# A minibinder against a response regulator: design review

The starting design is a 63-residue helical minibinder that lays its second and third helices against its target, a response regulator. Everything said here about binding, structures and outcomes alike, is computed rather than measured.

Target sequence: MKKILIVDDEPNIIMALEYALKKKSYLVYIARDGDEAIRLADENLPDLVVLDIMMPKVDGYEVLRHLKSESPIKDSIKVVFISAKNKEDDIEQGLSLGADNYLTKPFSIKKLLNEIETQLEN

Starting design: LREQRRLIARLRREGAGSERAVRRLTREAFRAFMRDPDDSAETDALFSELLSVYMDLMARFAQ

Backbone model:
């Protein structure tokens, strides 16, 4: 059973993603800020993180840096950004920092689910 | 699906006026999907529409 960590502070996004991912039989963990995301990732060792960039305190870039450089799962973890930051430079920055993909809001839930499946097969 | 369609239509009509109302109506619509879970393509399409509408409306409030 694959483990997905959702990191977002927006309740309706969390609710929608949790519902859709559980319907696909994923085990779902939820973090509402970057500090919680780092803690839950290190404790539960997820296979993929769906990561919002814009969060208070510890933002998504700092979470990504931890996951890809310092975490116990740094060699296996897949990170997909979701963000309202949709400029080409923002997308390139996220990918250059090591994100495995970047989906801009508004995104299709079908596209997100397909991306998760693709990432977990690699 | 009748309730979910009605709530989405209401969200499209009323959502431009208030962030609080958009959040509340969207939460109610998602709860309606959770009360009647099924795997039909029609349900999946409507769920996707709801999420897309919500994100579009919230982007407008951020401007």
């Amino acid at each position: 059973m694959k483990k997905i960590l959702i990191v977002d502070d927006e309740p309706n996004i969390i609710m929608a993603l949790e519902y859709a991912l559980k319907k696909k039989s994923y085990l779902v963990y939820i973090a509402r800020d970057g500090d919680e995301a780092i803690r839950l990732a290190d404790e539960n060792l997820p296979d993929l993180v769906v990561l919002d960039i814009m969060m208070p305190k510890v933002d998504g870039y700092e979470v990504l840096r931890h996951l890809k450089s310092e975490s116990p799962i740094k060699d296996s973890i897949k990170v997909v950004f979701i963000s309202a930051k949709n400029k080409e430079d923002d997308i390139e920055q996220g990918l250059s920092l090591g994100a495995d993909n970047y989906l801009t809001k508004p995104f299709s839930i079908k596209k997100l689910l397909n991306e998760i499946e693709t990432q977990l097969e690699n | 699906l009748r309730e979910q369609r009605r709530l989405i239509a209401r969200l499209r009509r009323e959502g431009a006026g208030s962030e609080r109302a958009v959040r509340r109506l969207t939460r109610e619509a998602f709860r309606a999907f959770m009360r009647d879970p099924d795997d039909s393509a029609e349900t999946d399409a409507l769920f996707s529409e709801l999420l897309s509408v919500y994100m579009d409306l919230m982007a407008r409030f951020a401007q």

On binder helix 2, Arg23 forms a salt bridge with target Glu10, Thr26 rests on target Asn12, and Phe30 and Met34 together cover target Met15, Ala16 and Tyr19. On helix 3, Phe47 and Leu51 flank target Ala16, Tyr54 hydrogen-bonds to target Glu10, and Met55 lies against target Ile13 and the Lys105–Phe107 loop. Binder Asp39 and Asp44 both pair with target Lys23.

## Step 1: S48Y/D56V

For the binder carrying S48Y/D56V, predicted association is disfavored relative to the starting design. Both helix 3 positions originally just graze the target. Tyr48 now packs against target Ile109 and Val56 against target Pro106, while binder Met34 loses target Met15. The added bulk may shift the binder at the expense of helix 2.

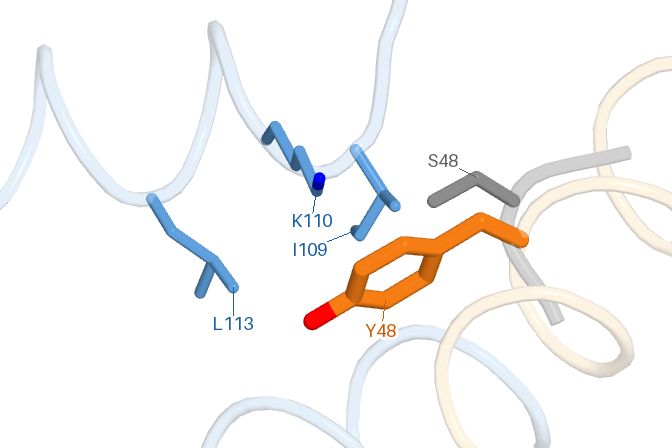
S48Y beside target Ile109, Lys110 and Leu113, with the old side chain gray, the new one orange and target residues blue. These views use one predicted model apiece and draw its polar contacts as dashes; the discussion ignores those that don't recur across predictions.

## Step 2: F30W/P37V

When you put F30W/P37V into the binder, predicted affinity falls. Trp30 keeps the contacts with target Met15 and Ala16 and adds a hydrogen bond to the target's Asn12 backbone, while Val37, in the binder's loop, settles on target Tyr19. Binder Met34 again loses target Met15, but the contacts, mostly gains, do not readily explain the decline.

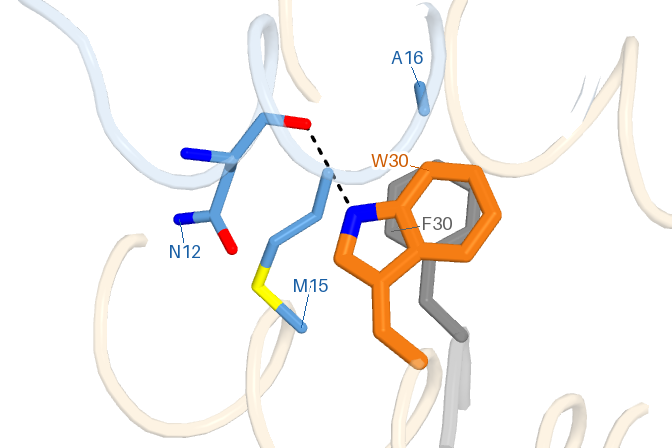
F30W with target Asn12, Met15 and Ala16.

## Step 3: R27L/F33D

If R27L/F33D is introduced, binding is expected to weaken sharply. Beforehand, these helix 2 residues sit at the rim, Arg27 brushing target Asn12 and Met15, and Phe33 target Tyr19. The variant cannot be placed reliably on the target. A carboxylate beside that aromatic ring may be costly, though neither edit is tested alone.

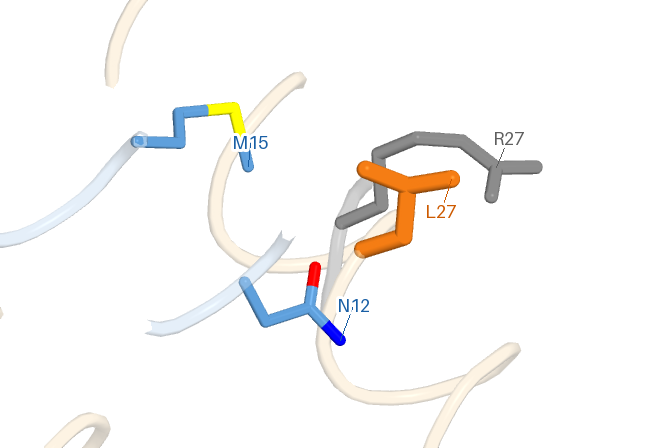
R27L near target Asn12 and Met15.

## Step 4: M55I

The binder with M55I is predicted to underperform the best design so far. Ile55 touches the same target residues as the methionine, Ile13, Lys105, Pro106 and Phe107, and binder Tyr54 gains a hydrogen bond to target Asn12. No lost contact accounts for the result; a stiff, β-branched side chain may suit this helical site less well.

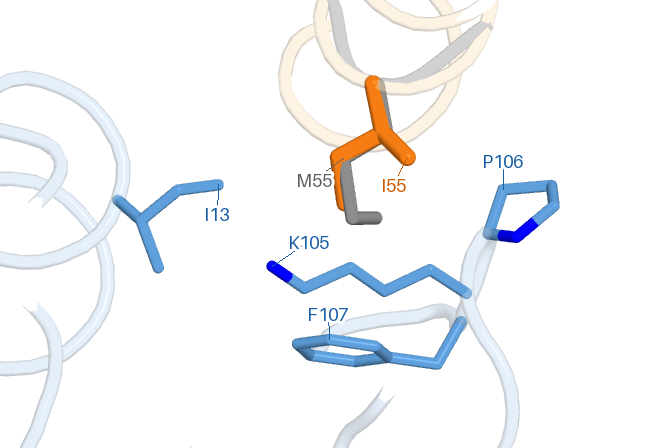
M55I against target Ile13, Lys105, Pro106 and Phe107.

## Step 5: D56A

For the binder carrying D56A, modelled association is on par with the best design so far, and the edit is not kept. Aspartate and alanine both only skim target Pro106, suggesting that the charge here matters little.

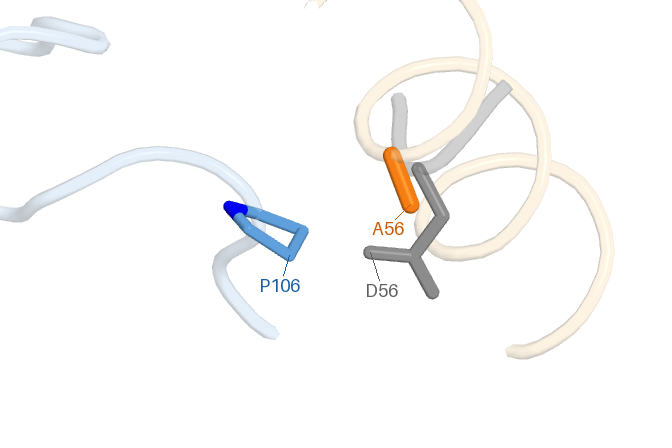
D56A next to target Pro106.

## Step 6: L51V/M55G

When you put L51V/M55G into the binder, predicted affinity holds, and the starting design stays in place. The smaller residues give up most of their packing, against target Ala16 and Ile109 at position 51 and against target Ile13 and the loop at position 55. Meanwhile binder Arg27 closes onto target Met15 and binder Phe33 onto target Tyr19, so helix 2 may be compensating.

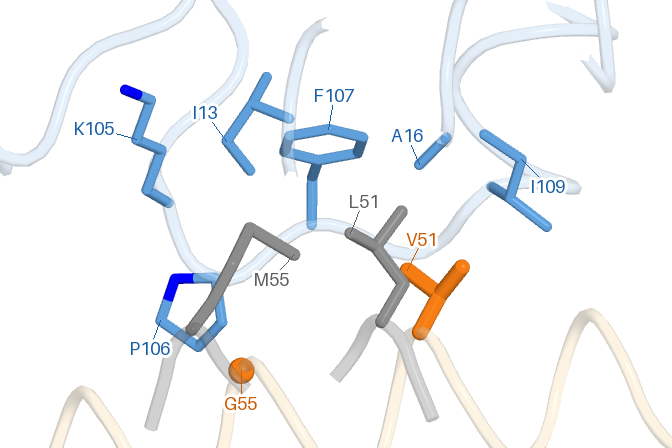
L51V/M55G with target Ile13, Ala16, Lys105, Pro106, Phe107 and Ile109.

## Step 7: R23K/F47D

If R23K/F47D is introduced, binding is predicted to weaken. The binder's new Lys23, shorter than arginine, keeps a backbone hydrogen bond with target Asn12 but loses the salt bridge to target Glu10. Asp47 leaves target Ala16, hydrogen-bonds to target Tyr19 and pairs with target Lys23, while binder Asp39 switches to target Lys24. These polar contacts apparently do not repay the loss of the ring and the original bridge.

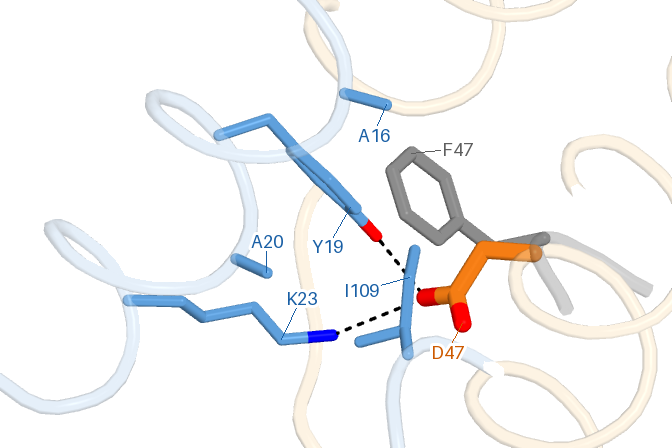
F47D among target Ala16, Tyr19, Ala20, Lys23 and Ile109.

## Step 8: Y54L/M55I

The binder with Y54L/M55I falls far behind the best design so far in predicted binding, and its placement is uncertain. Tyr54 lies across target Glu10, Asn12 and Ile13, and leucine cannot reproduce its hydrogen bond to the glutamate. Since M55I alone costs less, losing the tyrosine probably deepens the drop.

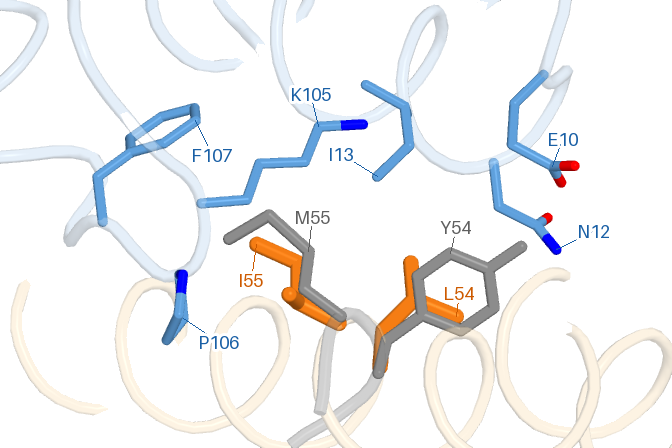
Y54L/M55I with target Glu10, Asn12, Ile13, Lys105, Pro106 and Phe107.

## Step 9: F30D/M34E

For the binder carrying F30D/M34E, computed association is strongly disfavored relative to the best design so far, and no dependable complex emerges. Two acids replace the nonpolar side chains covering target Met15, Ala16 and Tyr19. Burying them there would strip away their water without supplying a countercharge, a likely source of the penalty.

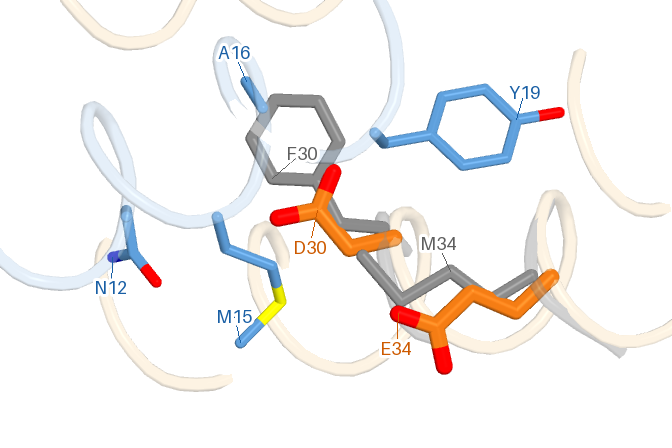
F30D/M34E facing target Asn12, Met15, Ala16 and Tyr19.

## Step 10: M55D

When you put M55D into the binder, modelled affinity holds, and the edit is not carried forward. Asp55 abandons the methionine's contacts and hydrogen-bonds to target Ser108 and the backbone of target Ile109 and Lys110. The pose shifts: binder Arg27 and Arg31 reach target Met15, while several contacts disappear, including binder Tyr54's hydrogen bond to target Glu10. Gains and losses seem to cancel.

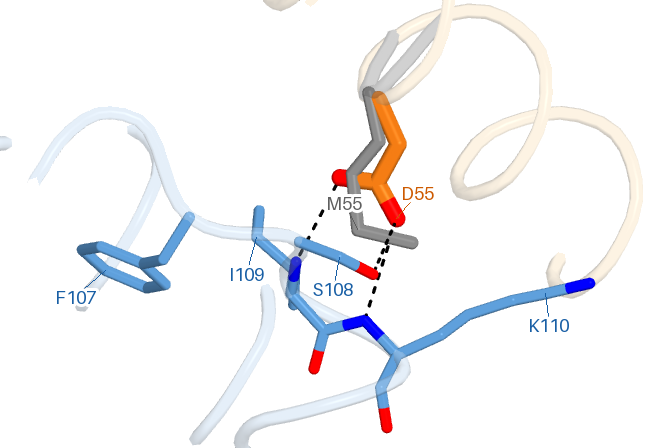
M55D with target Phe107, Ser108, Ile109 and Lys110, the old binder laid onto the new pose.

## Step 11: T26Q/F33V

If T26Q/F33V is introduced, binding is expected to weaken greatly. The variant has no trustworthy pose, so only the old contacts offer clues. Glutamine may be too long for the spot where Thr26 meets target Asn12, and valine both removes the ring near target Tyr19 and is a poor helix former.

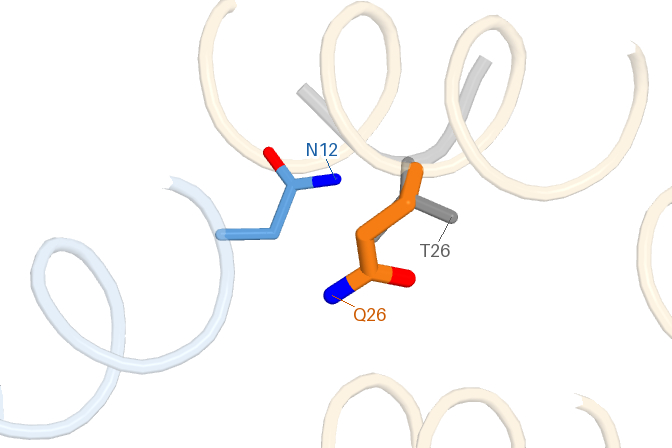
T26Q beside target Asn12.

## Step 12: M34R/T43A

The binder with M34R/T43A is predicted to outbind the starting design and becomes the best design so far. Arg34 only grazes target Met15 and Tyr19, where methionine packs closely, and position 43 makes no lasting target contact before or after. Binder Arg27 gains a backbone hydrogen bond with target Asn12. Alanine may stabilize helix 3, but the contacts explain little and the credit cannot be divided.

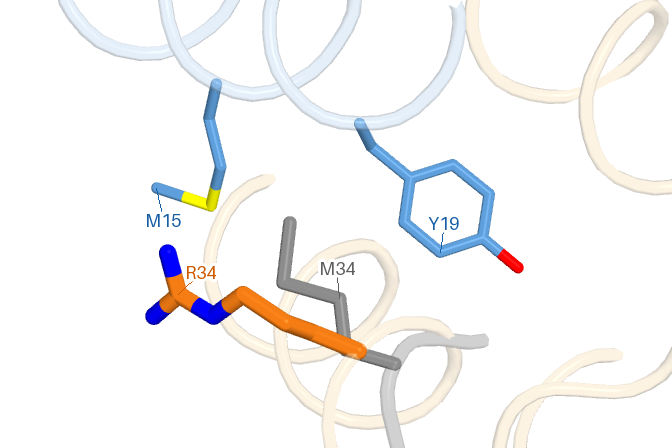
M34R near target Met15 and Tyr19.

## Step 13: L51F

For the binder carrying L51F, predicted association is favored over the best design so far, and the edit is kept. Phe51 retains leucine's contacts with target Ala16 and Ile109 and extends to target Leu17, Phe107 and Ser108. The ring appears to fill a largely nonpolar hollow between the target's helix and loop, outweighing binder Tyr54's lost contact with target Ile13.

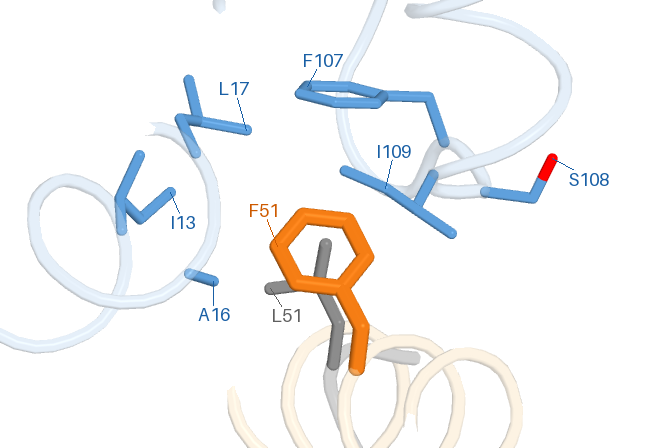
L51F among target Ile13, Ala16, Leu17, Phe107, Ser108 and Ile109.

## Step 14: V22A/D56N

When you put V22A/D56N into the binder, predicted affinity rises, and both edits carry forward. Position 22 still has no steady hold on the target, and Asn56, like aspartate, merely brushes target Pro106. Elsewhere, binder Arg34 settles on target Met15 and binder Tyr54 hydrogen-bonds to target Asn12. The benefit may be indirect, perhaps through alanine steadying helix 2, but neither edit is isolated.

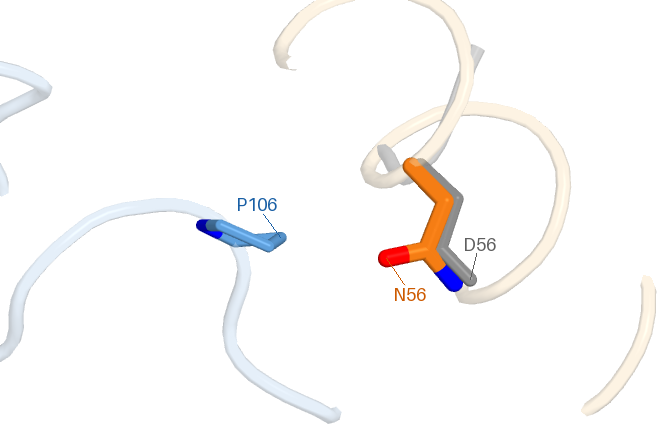
D56N next to target Pro106.

## Step 15: F30S/M55I

If F30S/M55I is introduced, computed binding weakens sharply. Phe30 covers target Asn12, Met15 and Ala16, whereas serine reaches only the methionine. Ile55 loses target Ile13 and Lys105, and binder Phe51 slips off target Leu17. M55I alone costs less in the starting design, which suggests that the missing ring adds to the damage.

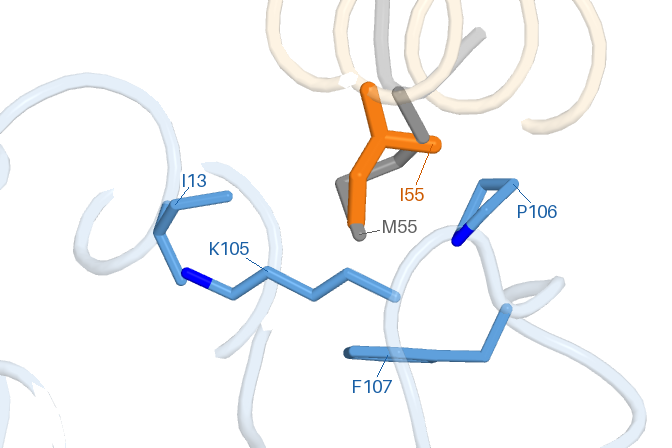
M55I with target Ile13, Lys105, Pro106 and Phe107.

## Step 16: F47Y/N56M

The binder with F47Y/N56M is predicted to underperform the best design so far by a wide margin. Tyr47 keeps the packing against target Ala16 and Tyr19 and adds a hydrogen bond to that alanine's backbone; Met56 remains marginal at target Pro106. Binder Tyr54 regains target Ile13 but loses its packing with target Glu10 and its hydrogen bond to target Asn12. Accommodating the hydroxyl may displace helix 3, although the methionine could also contribute.

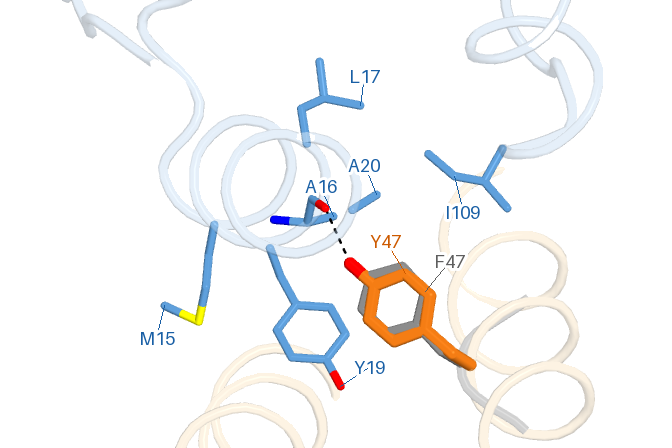
F47Y among target Met15, Ala16, Leu17, Tyr19, Ala20 and Ile109.

## The best design and what the target wants

The best design overall comes from step 14 and carries V22A/M34R/T43A/L51F/D56N. Its predicted binding is far better than the start's, and its interface is modelled with confidence.

Final design: LREQRRLIARLRREGAGSERAARRLTREAFRAFRRDPDDSAEADALFSELFSVYMNLMARFAQ

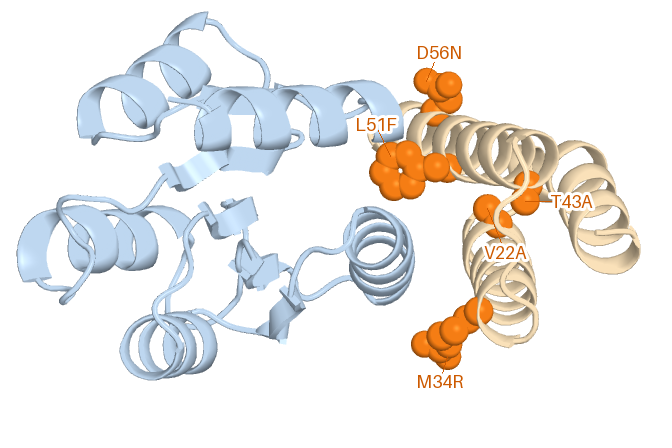
The whole final complex, with the target pale blue, the binder pale orange and side chains that differ from the start as orange spheres.

The predictions favor phenylalanines at binder positions 30, 47 and 51, surrounding target Ala16. Phe51 has the cleanest evidence, since the other two are only changed in paired edits. At the polar edge, the favored design keeps Arg23 and Tyr54 to engage target Glu10 and Asn12, a compact Thr26 against that asparagine, and Asp44 opposite target Lys23. Binder Arg27, Phe33 and Arg34 line the rim.

Binder position 55 is more permissive: methionine fits the target's loop, aspartate or glycine (with L51V) breaks even as contacts rearrange, and isoleucine is disfavored. The predictions also argue, from paired edits, against acids facing the target's Met15–Ala16–Tyr19 patch, larger aromatics at binder positions 30 and 47, and bulky nonpolar residues at 48 and 56. They favor filling the hollow beside target Leu17 and Phe107 while preserving the polar contacts at the edges.